Client: Which surface of the target does this nanobody cover?

Consultant: A mostly helical face of a Wolbachia RelE/ParE family toxin, plus the neighbouring strand and N-terminal loop. The structures and binding effects here are all computed predictions, not measurements.

Client: The target is: MTAKKSGNSLYTIKYLKSIRKDTSAFPKSVKLRIKNAINGRIVTDPISNGETLKGKFKGHWKLKIGSYRIIYRINTAERIVTITSIKHRKESYRKKN

The starting binder is: QVQLVESGGGLVQAGGSLRLSCAASGSTSDINIMGWYRQAPGKQRELVAAIANGGYTAYGDFVKGRFTISRGNAKNTVYLQMNSLSVEDTAVYYCAAFRIGFGGPRKDYWGQGTQVTVSS

Computed backbone of the complex, before any changes:
């Protein structure tokens, strides 16, 4: 079924199943900042408030929240945003200890 | 529970302006977005304007810069300034508030609506 939503609606947010588990250990203040960003900036205008990604992540978008990144995909026709990843900024180096 | 009370609707001539107000009361601490929707007879309800925490806004395509949503000092009040009104803007305007949890279900709250009638 192809449901076409007009540009006269807010975006619906969907989360991949892994998001709840992956964010469970974040500090409460970080969880709140992420929630506010998703429910404010992404729900209202995910295209204007985010940055498109290139290369391997072509088709994905990014929103920076402090040291964290929210990665998402947009279905503009259905007005749906799917949150695919929320992670701390990658470091240039990692030491294996 | 959240209660929403609209005011400011009425009759106005084409080209005119109106300012709608909406005050929220009750358990408002987790409201993420407040805004305005409208519905004309025989049409589906459509987004007019919304404002989220942090001041981020969305507008329906038909607004075309004529309307501005803003938030009052107390943050439990939103306003809709409507300029350059036309007959096509005639509708019942509903205040809406949305509580959206992190990963949880959305709760929607609606006012009773205020009529805006634009005469030619």

Numbering is sequential along each chain, not an antibody scheme. Is the binder edit Phe102→Leu harmful or helpful?

Consultant: Harmful, by prediction. In CDR3, phenylalanine rests against target Tyr15, Thr23, Ile34, Lys35 and Ile86. The smaller leucine reaches only Tyr15 and Lys31, and framework hydrogen bonds to target Asn8 disappear. The start remains the incumbent, our best design so far.

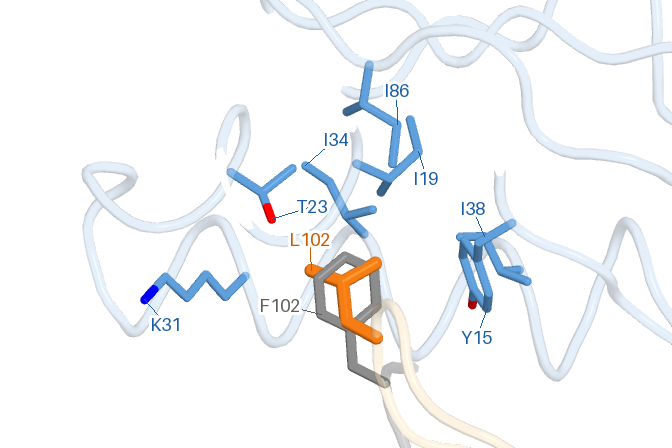
Phe102→Leu, with the old side chain gray, the new orange, and target residues including Tyr15, Lys31 and Ile34 blue. Dashes in these pictures mark polar contacts in a single prediction; the text goes by what most predictions agree on, which may be fewer bonds.

Client: Does binding survive Tyr56→Leu intact?

Consultant: No, predicted binding weakens greatly. This CDR2 tyrosine lies against target Arg41, and the mutant cannot be placed reliably. An aromatic face may suit arginine better than leucine does.

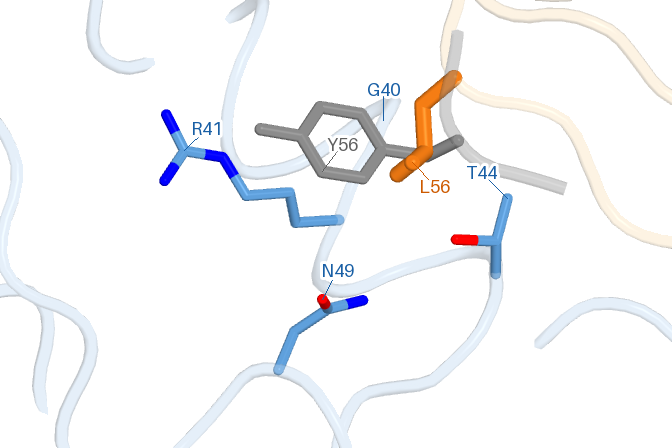
Tyr56→Leu beside target Gly40, Arg41 and Thr44.

Client: Does Tyr56→Arg with Gly103→Lys reduce affinity?

Consultant: Yes, predicted affinity falls sharply. Binder Tyr56 meets target Arg41 and the Gly103 backbone bonds to target Arg20, but the mutant has no dependable pose. Charge repulsion is plausible at either site.

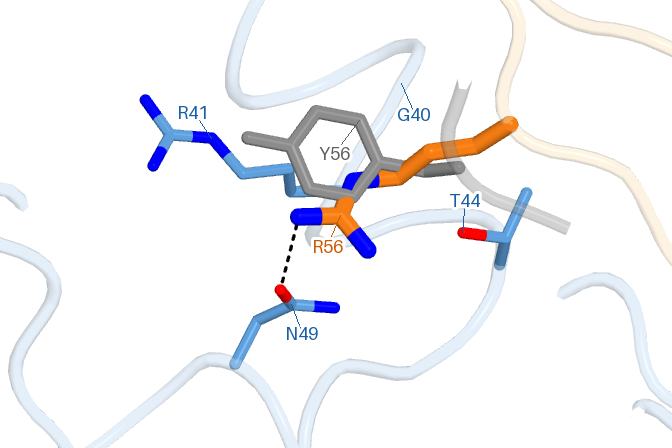
Tyr56→Arg beside target Arg41 and Thr44.

Client: Which binds more tightly, the Ile100→Gln mutant or the incumbent?

Consultant: The mutant is predicted to, and becomes the incumbent. In CDR3, isoleucine's contacts with target Asn39 give way to a hydrogen bond with the target's Ile13 backbone, which an amide side chain can supply. Binder Asp30 gains a salt bridge to target Lys35, and binder Asn53 a hydrogen bond to target Asn36, though some framework contacts go.

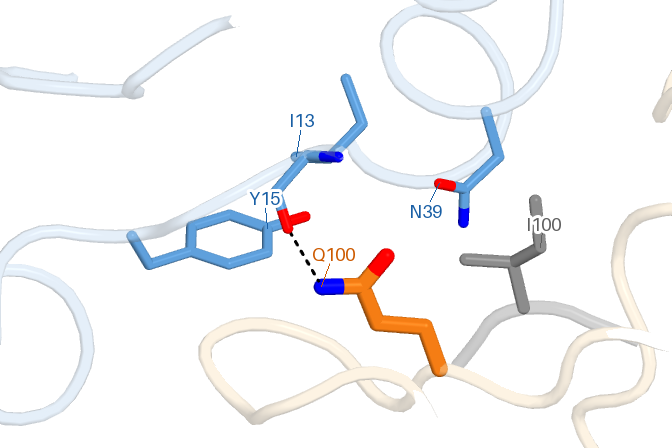
Ile100→Gln with target Ile13, Tyr15 and Asn39.

Client: Does Ile33→Phe harm or help the complex?

Consultant: It is predicted to harm it badly. This CDR1 position keeps target Leu10 and Val43 and adds Asn39, but binder Ala50, Asn53 and Tyr56 lose contacts. The ring may wedge CDR2 away.

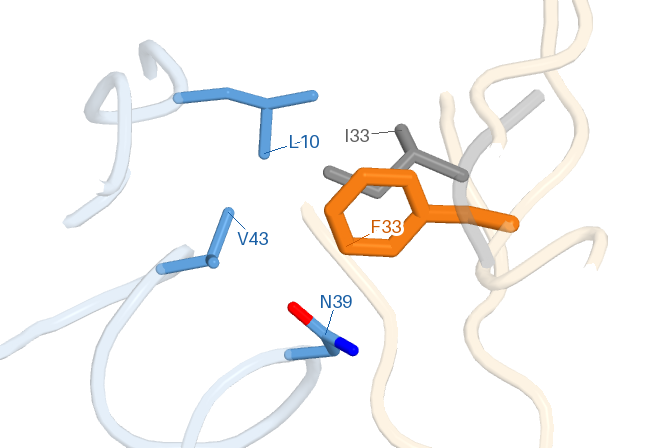
Ile33→Phe with target Leu10, Asn39 and Val43.

Client: Does binding survive Gln100→Met with Gly101→Tyr?

Consultant: No, it weakens in the model. Methionine exchanges the bond to target Ile13 for contact with Asn39 and a backbone bond to Lys35, while tyrosine only grazes target Tyr15. The binder's Asp30 salt bridge also goes. Neither edit can be blamed alone.

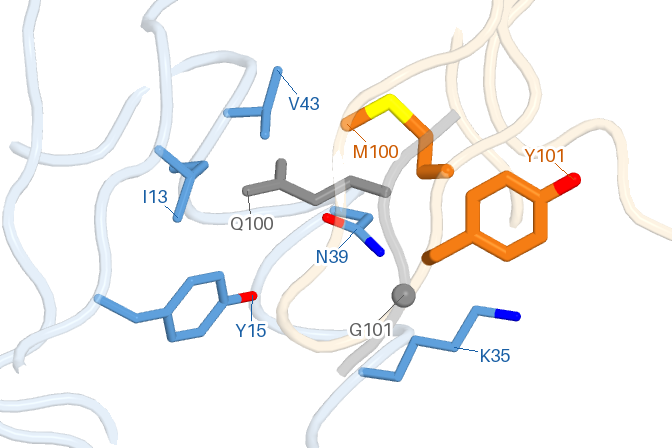
Gln100→Met and Gly101→Tyr near target Tyr15, Lys35 and Asn39.

Client: Does Gln100→Tyr reduce affinity?

Consultant: No, predicted affinity seems steady. The ring leans on target Asn39 and Val43, perhaps offsetting the lost bond to Ile13. Glutamine stays.

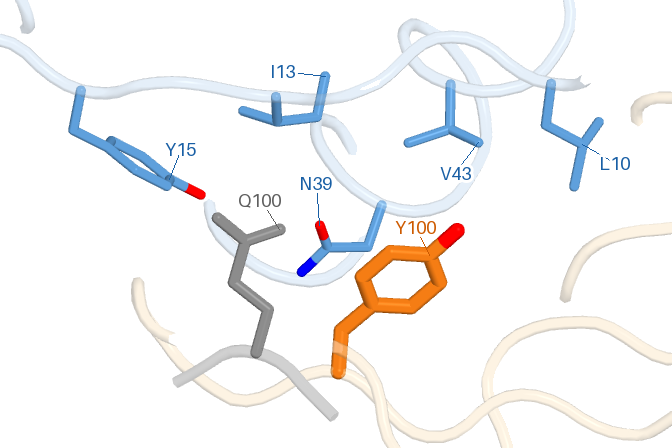
Gln100→Tyr near target Ile13, Asn39 and Val43.

Client: Compare Gly103→Arg with the incumbent: which binds more tightly?

Consultant: The incumbent, by a wide predicted margin. Glycine only brushes target Tyr15 and Arg20, whereas arginine presses against the like-charged Arg20. Binder Gln100 also loses its bond to target Ile13.

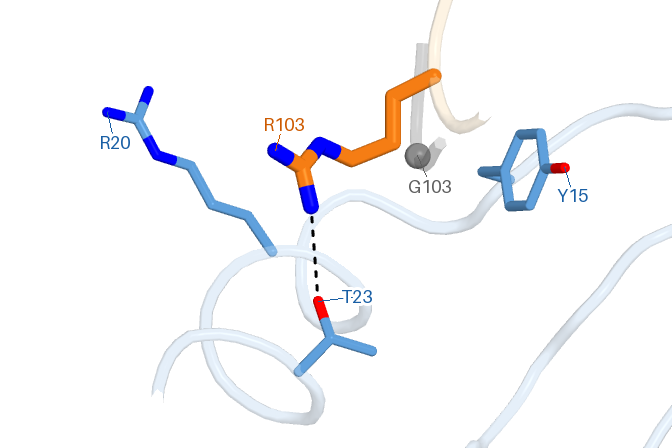
Gly103→Arg near target Tyr15 and Arg20.

Client: Is Ile33→Val harmful or helpful?

Consultant: Helpful in the prediction, so it is carried forward. Valine keeps target Leu10 but releases Val43, and binder Asn53 gains a backbone-to-backbone hydrogen bond with target Asn39. The shorter side chain may let CDR2 settle closer.

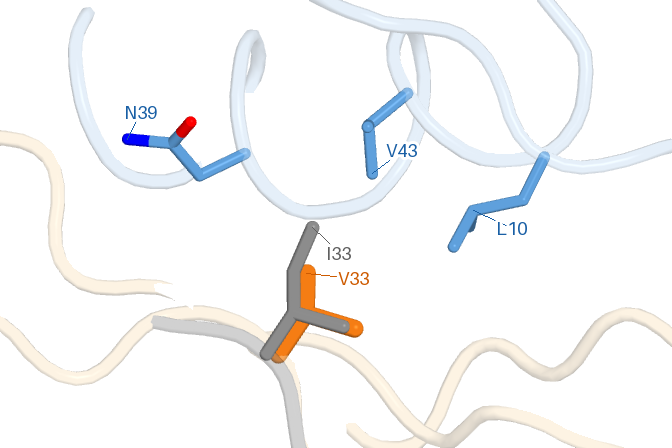
Ile33→Val with target Leu10, Asn39 and Val43.

Client: Does binding survive Asn32→Asp with Phe98→Val?

Consultant: No, it is expected to weaken greatly. In CDR1, aspartate adds a hydrogen bond to its target neighbour Asn39 and a salt bridge to Lys35, but binder Asp30 loses its own bridge. In CDR3, valine lacks phenylalanine's contact with target Leu10. Either edit could be responsible.

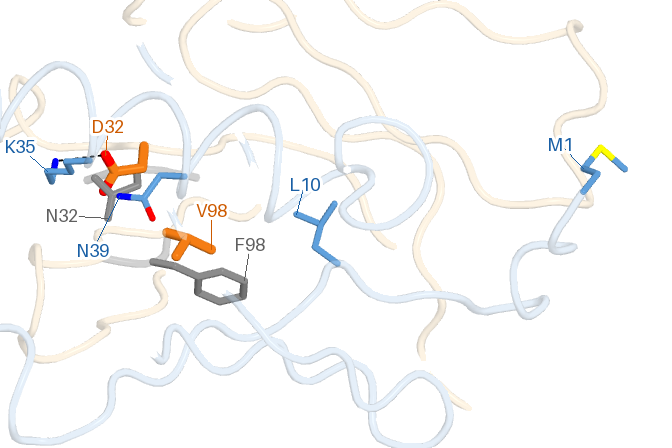
Asn32→Asp and Phe98→Val with target Leu10, Lys35 and Asn39.

Client: Does Asp108→Val reduce affinity?

Consultant: Yes, computed affinity drops steeply. Neither residue holds a target contact, so the cause is unclear. Binder Asn53 loses its hydrogen bonds to target Asn36 and Asn39, suggesting an indirect effect of this CDR3 edit.

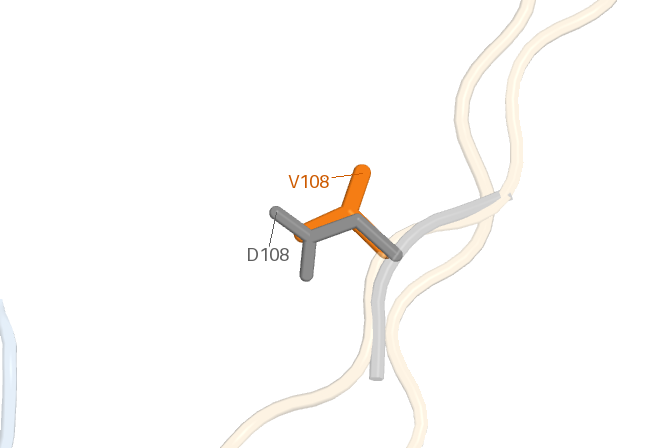
Asp108→Val, with the old binder overlaid on the new pose and no target residue near enough to draw.

Client: Which binds more tightly, Gly104→Ser or the incumbent?

Consultant: Neither; their predictions look equivalent. This CDR3 glycine skims target Tyr15 and Arg20, while serine hydrogen-bonds to Arg20. That bond may merely replace one with water, and serine is not kept.

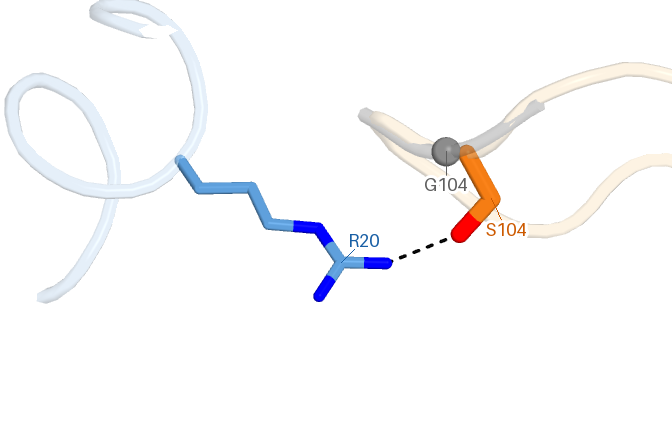
Gly104→Ser beside target Arg20.

Client: Is Phe102→Leu with Gly104→Glu harmful or helpful?

Consultant: Helpful, as modelled, and both edits join the incumbent. Leucine keeps target Thr23, Lys31 and Lys35, trading Ile34 and Ile86 for Tyr15. Binder Gln100 adds a backbone bond to target Asn39. Glutamate only grazes target Tyr15, but its charge may suit this basic surface. Leucine alone fares worse in the starting design, so its value may depend on glutamate or the intervening edits.

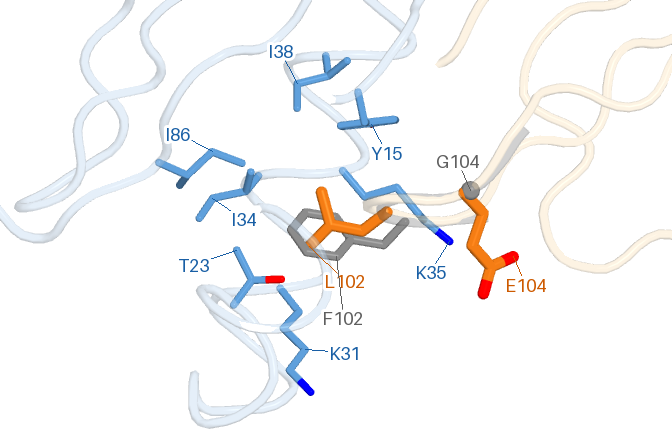
Phe102→Leu and Gly104→Glu with target Tyr15, Thr23, Lys31 and Lys35.

Client: Does binding survive Ala50→Leu intact?

Consultant: No, modelled binding is much weaker. Both residues touch target Leu10 from CDR2, but in the mutant binder Phe98 no longer does. Crowding is a likely reason.

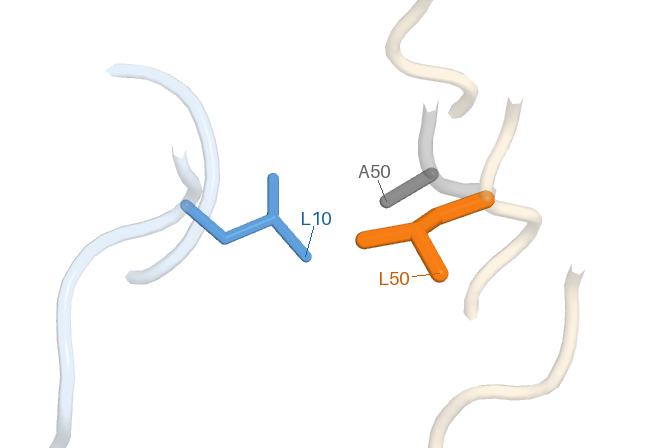
Ala50→Leu beside target Leu10.

Client: Does Gly103→Leu reduce affinity?

Consultant: Yes, the predicted loss is large. Leucine lies against target Tyr15, Ile19 and Arg20, which glycine scarcely reaches, while binder Gln100 loses contact with Tyr15. Since arginine also fares badly here, the loop may need glycine's small size or flexibility.

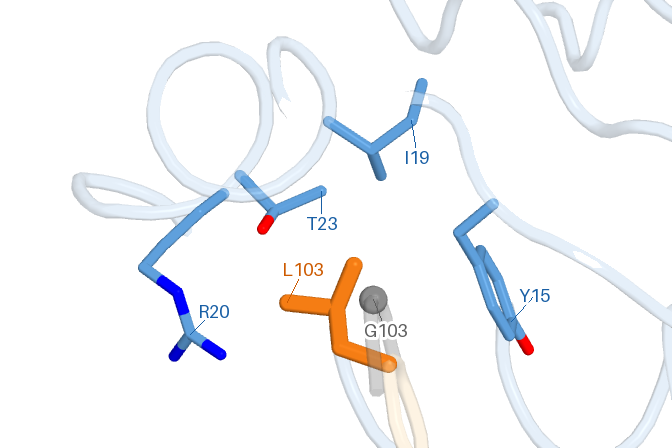
Gly103→Leu near target Tyr15, Ile19 and Arg20.

Client: Compare Gly55→Tyr plus Gln100→Leu with the incumbent: which binds more tightly?

Consultant: The incumbent is predicted to, by far. Position 55 in CDR2 makes no lasting target contact either way. Leucine rests on target Asn39 but gives up Ile13 and Tyr15. That loss, or strain from replacing glycine, might explain it.

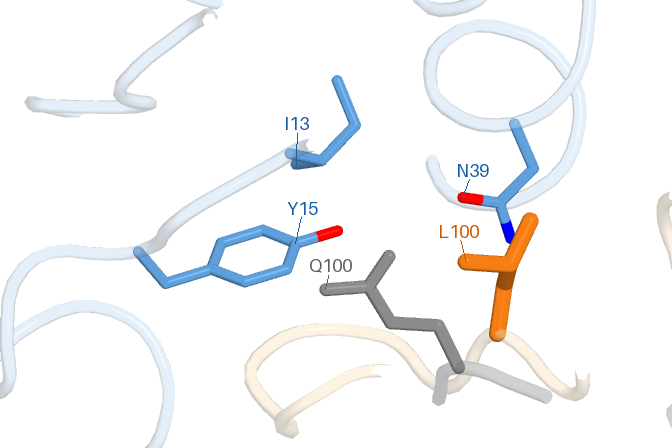
Gln100→Leu with target Ile13, Tyr15 and Asn39.

Client: Is Asp30→Glu harmful or helpful?

Consultant: Neither; the prediction is roughly neutral, and aspartate stays. The CDR1 salt bridge to target Lys35 disappears, while binder Asn32 gains a hydrogen bond to target Asn39, possibly compensating.

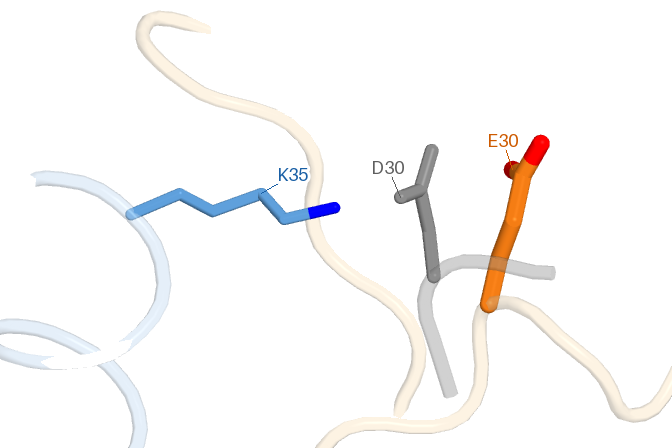
Asp30→Glu near target Lys35.

Client: Does binding survive Asn32→Val?

Consultant: Yes, it is predicted intact, though the edit is not kept. Valine sits against target Asn39 as asparagine does, so that contact apparently needs no polar group.

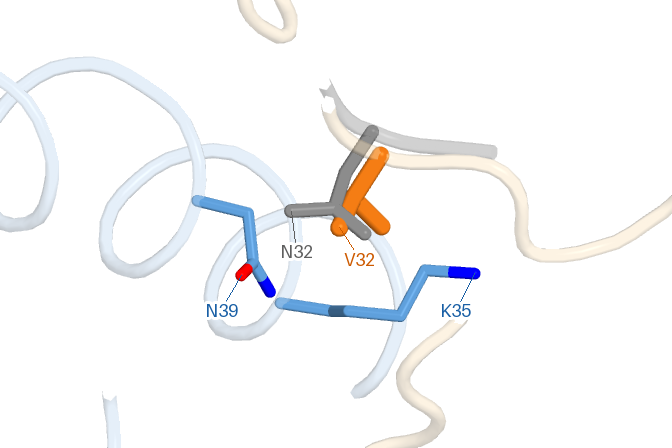
Asn32→Val near target Lys35 and Asn39.

Client: Does Tyr59→Arg with Gly101→Ser reduce affinity?

Consultant: No, expected affinity holds steady, and the incumbent stands. Before and after, these CDR2 and CDR3 positions make only glancing contact, around target Asn8 and Tyr15 respectively, which may explain the tolerance.

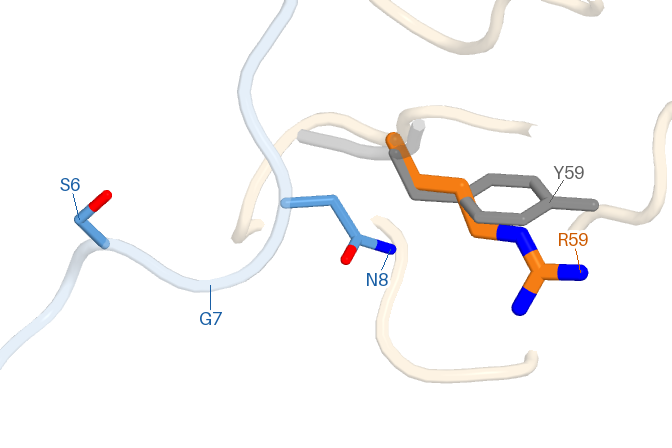
Tyr59→Arg near target Ser6, Gly7 and Asn8.

Client: Which design is best overall?

Consultant: The one carrying Ile33→Val, Ile100→Gln, Phe102→Leu and Gly104→Glu. It is predicted to bind far better than the start, with a confidently modelled interface.

Its sequence is: QVQLVESGGGLVQAGGSLRLSCAASGSTSDINVMGWYRQAPGKQRELVAAIANGGYTAYGDFVKGRFTISRGNAKNTVYLQMNSLSVEDTAVYYCAAFRQGLGEPRKDYWGQGTQVTVSS

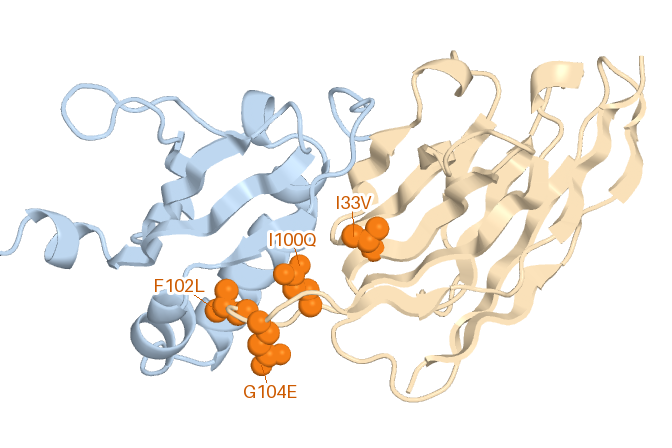
The whole final complex, with the target pale blue, the binder pale orange and changed side chains as orange spheres.

Client: So what does this target want from a binder?

Consultant: The predictions favor a close hydrophobic fit around target Leu10, made by binder Leu47 and Phe98 with small side chains at 33 and 50. They favor aromatic Tyr56 against target Arg41, and binder Asn53 placed to bond with target Asn36 and Asn39. In CDR3 they favor Gln100 reaching the target's Ile13 backbone, though tyrosine does about as well, and hydrophobic Leu102 paired with acidic Glu104.

They argue against bulk at binder positions 33, 50 and 103, and against replacing Tyr56 or Asp108. Added positive charge near target Arg20 or Arg41 also looks risky. A new contact is not enough in itself, since several poorly rated mutants gain one while their neighbours lose others.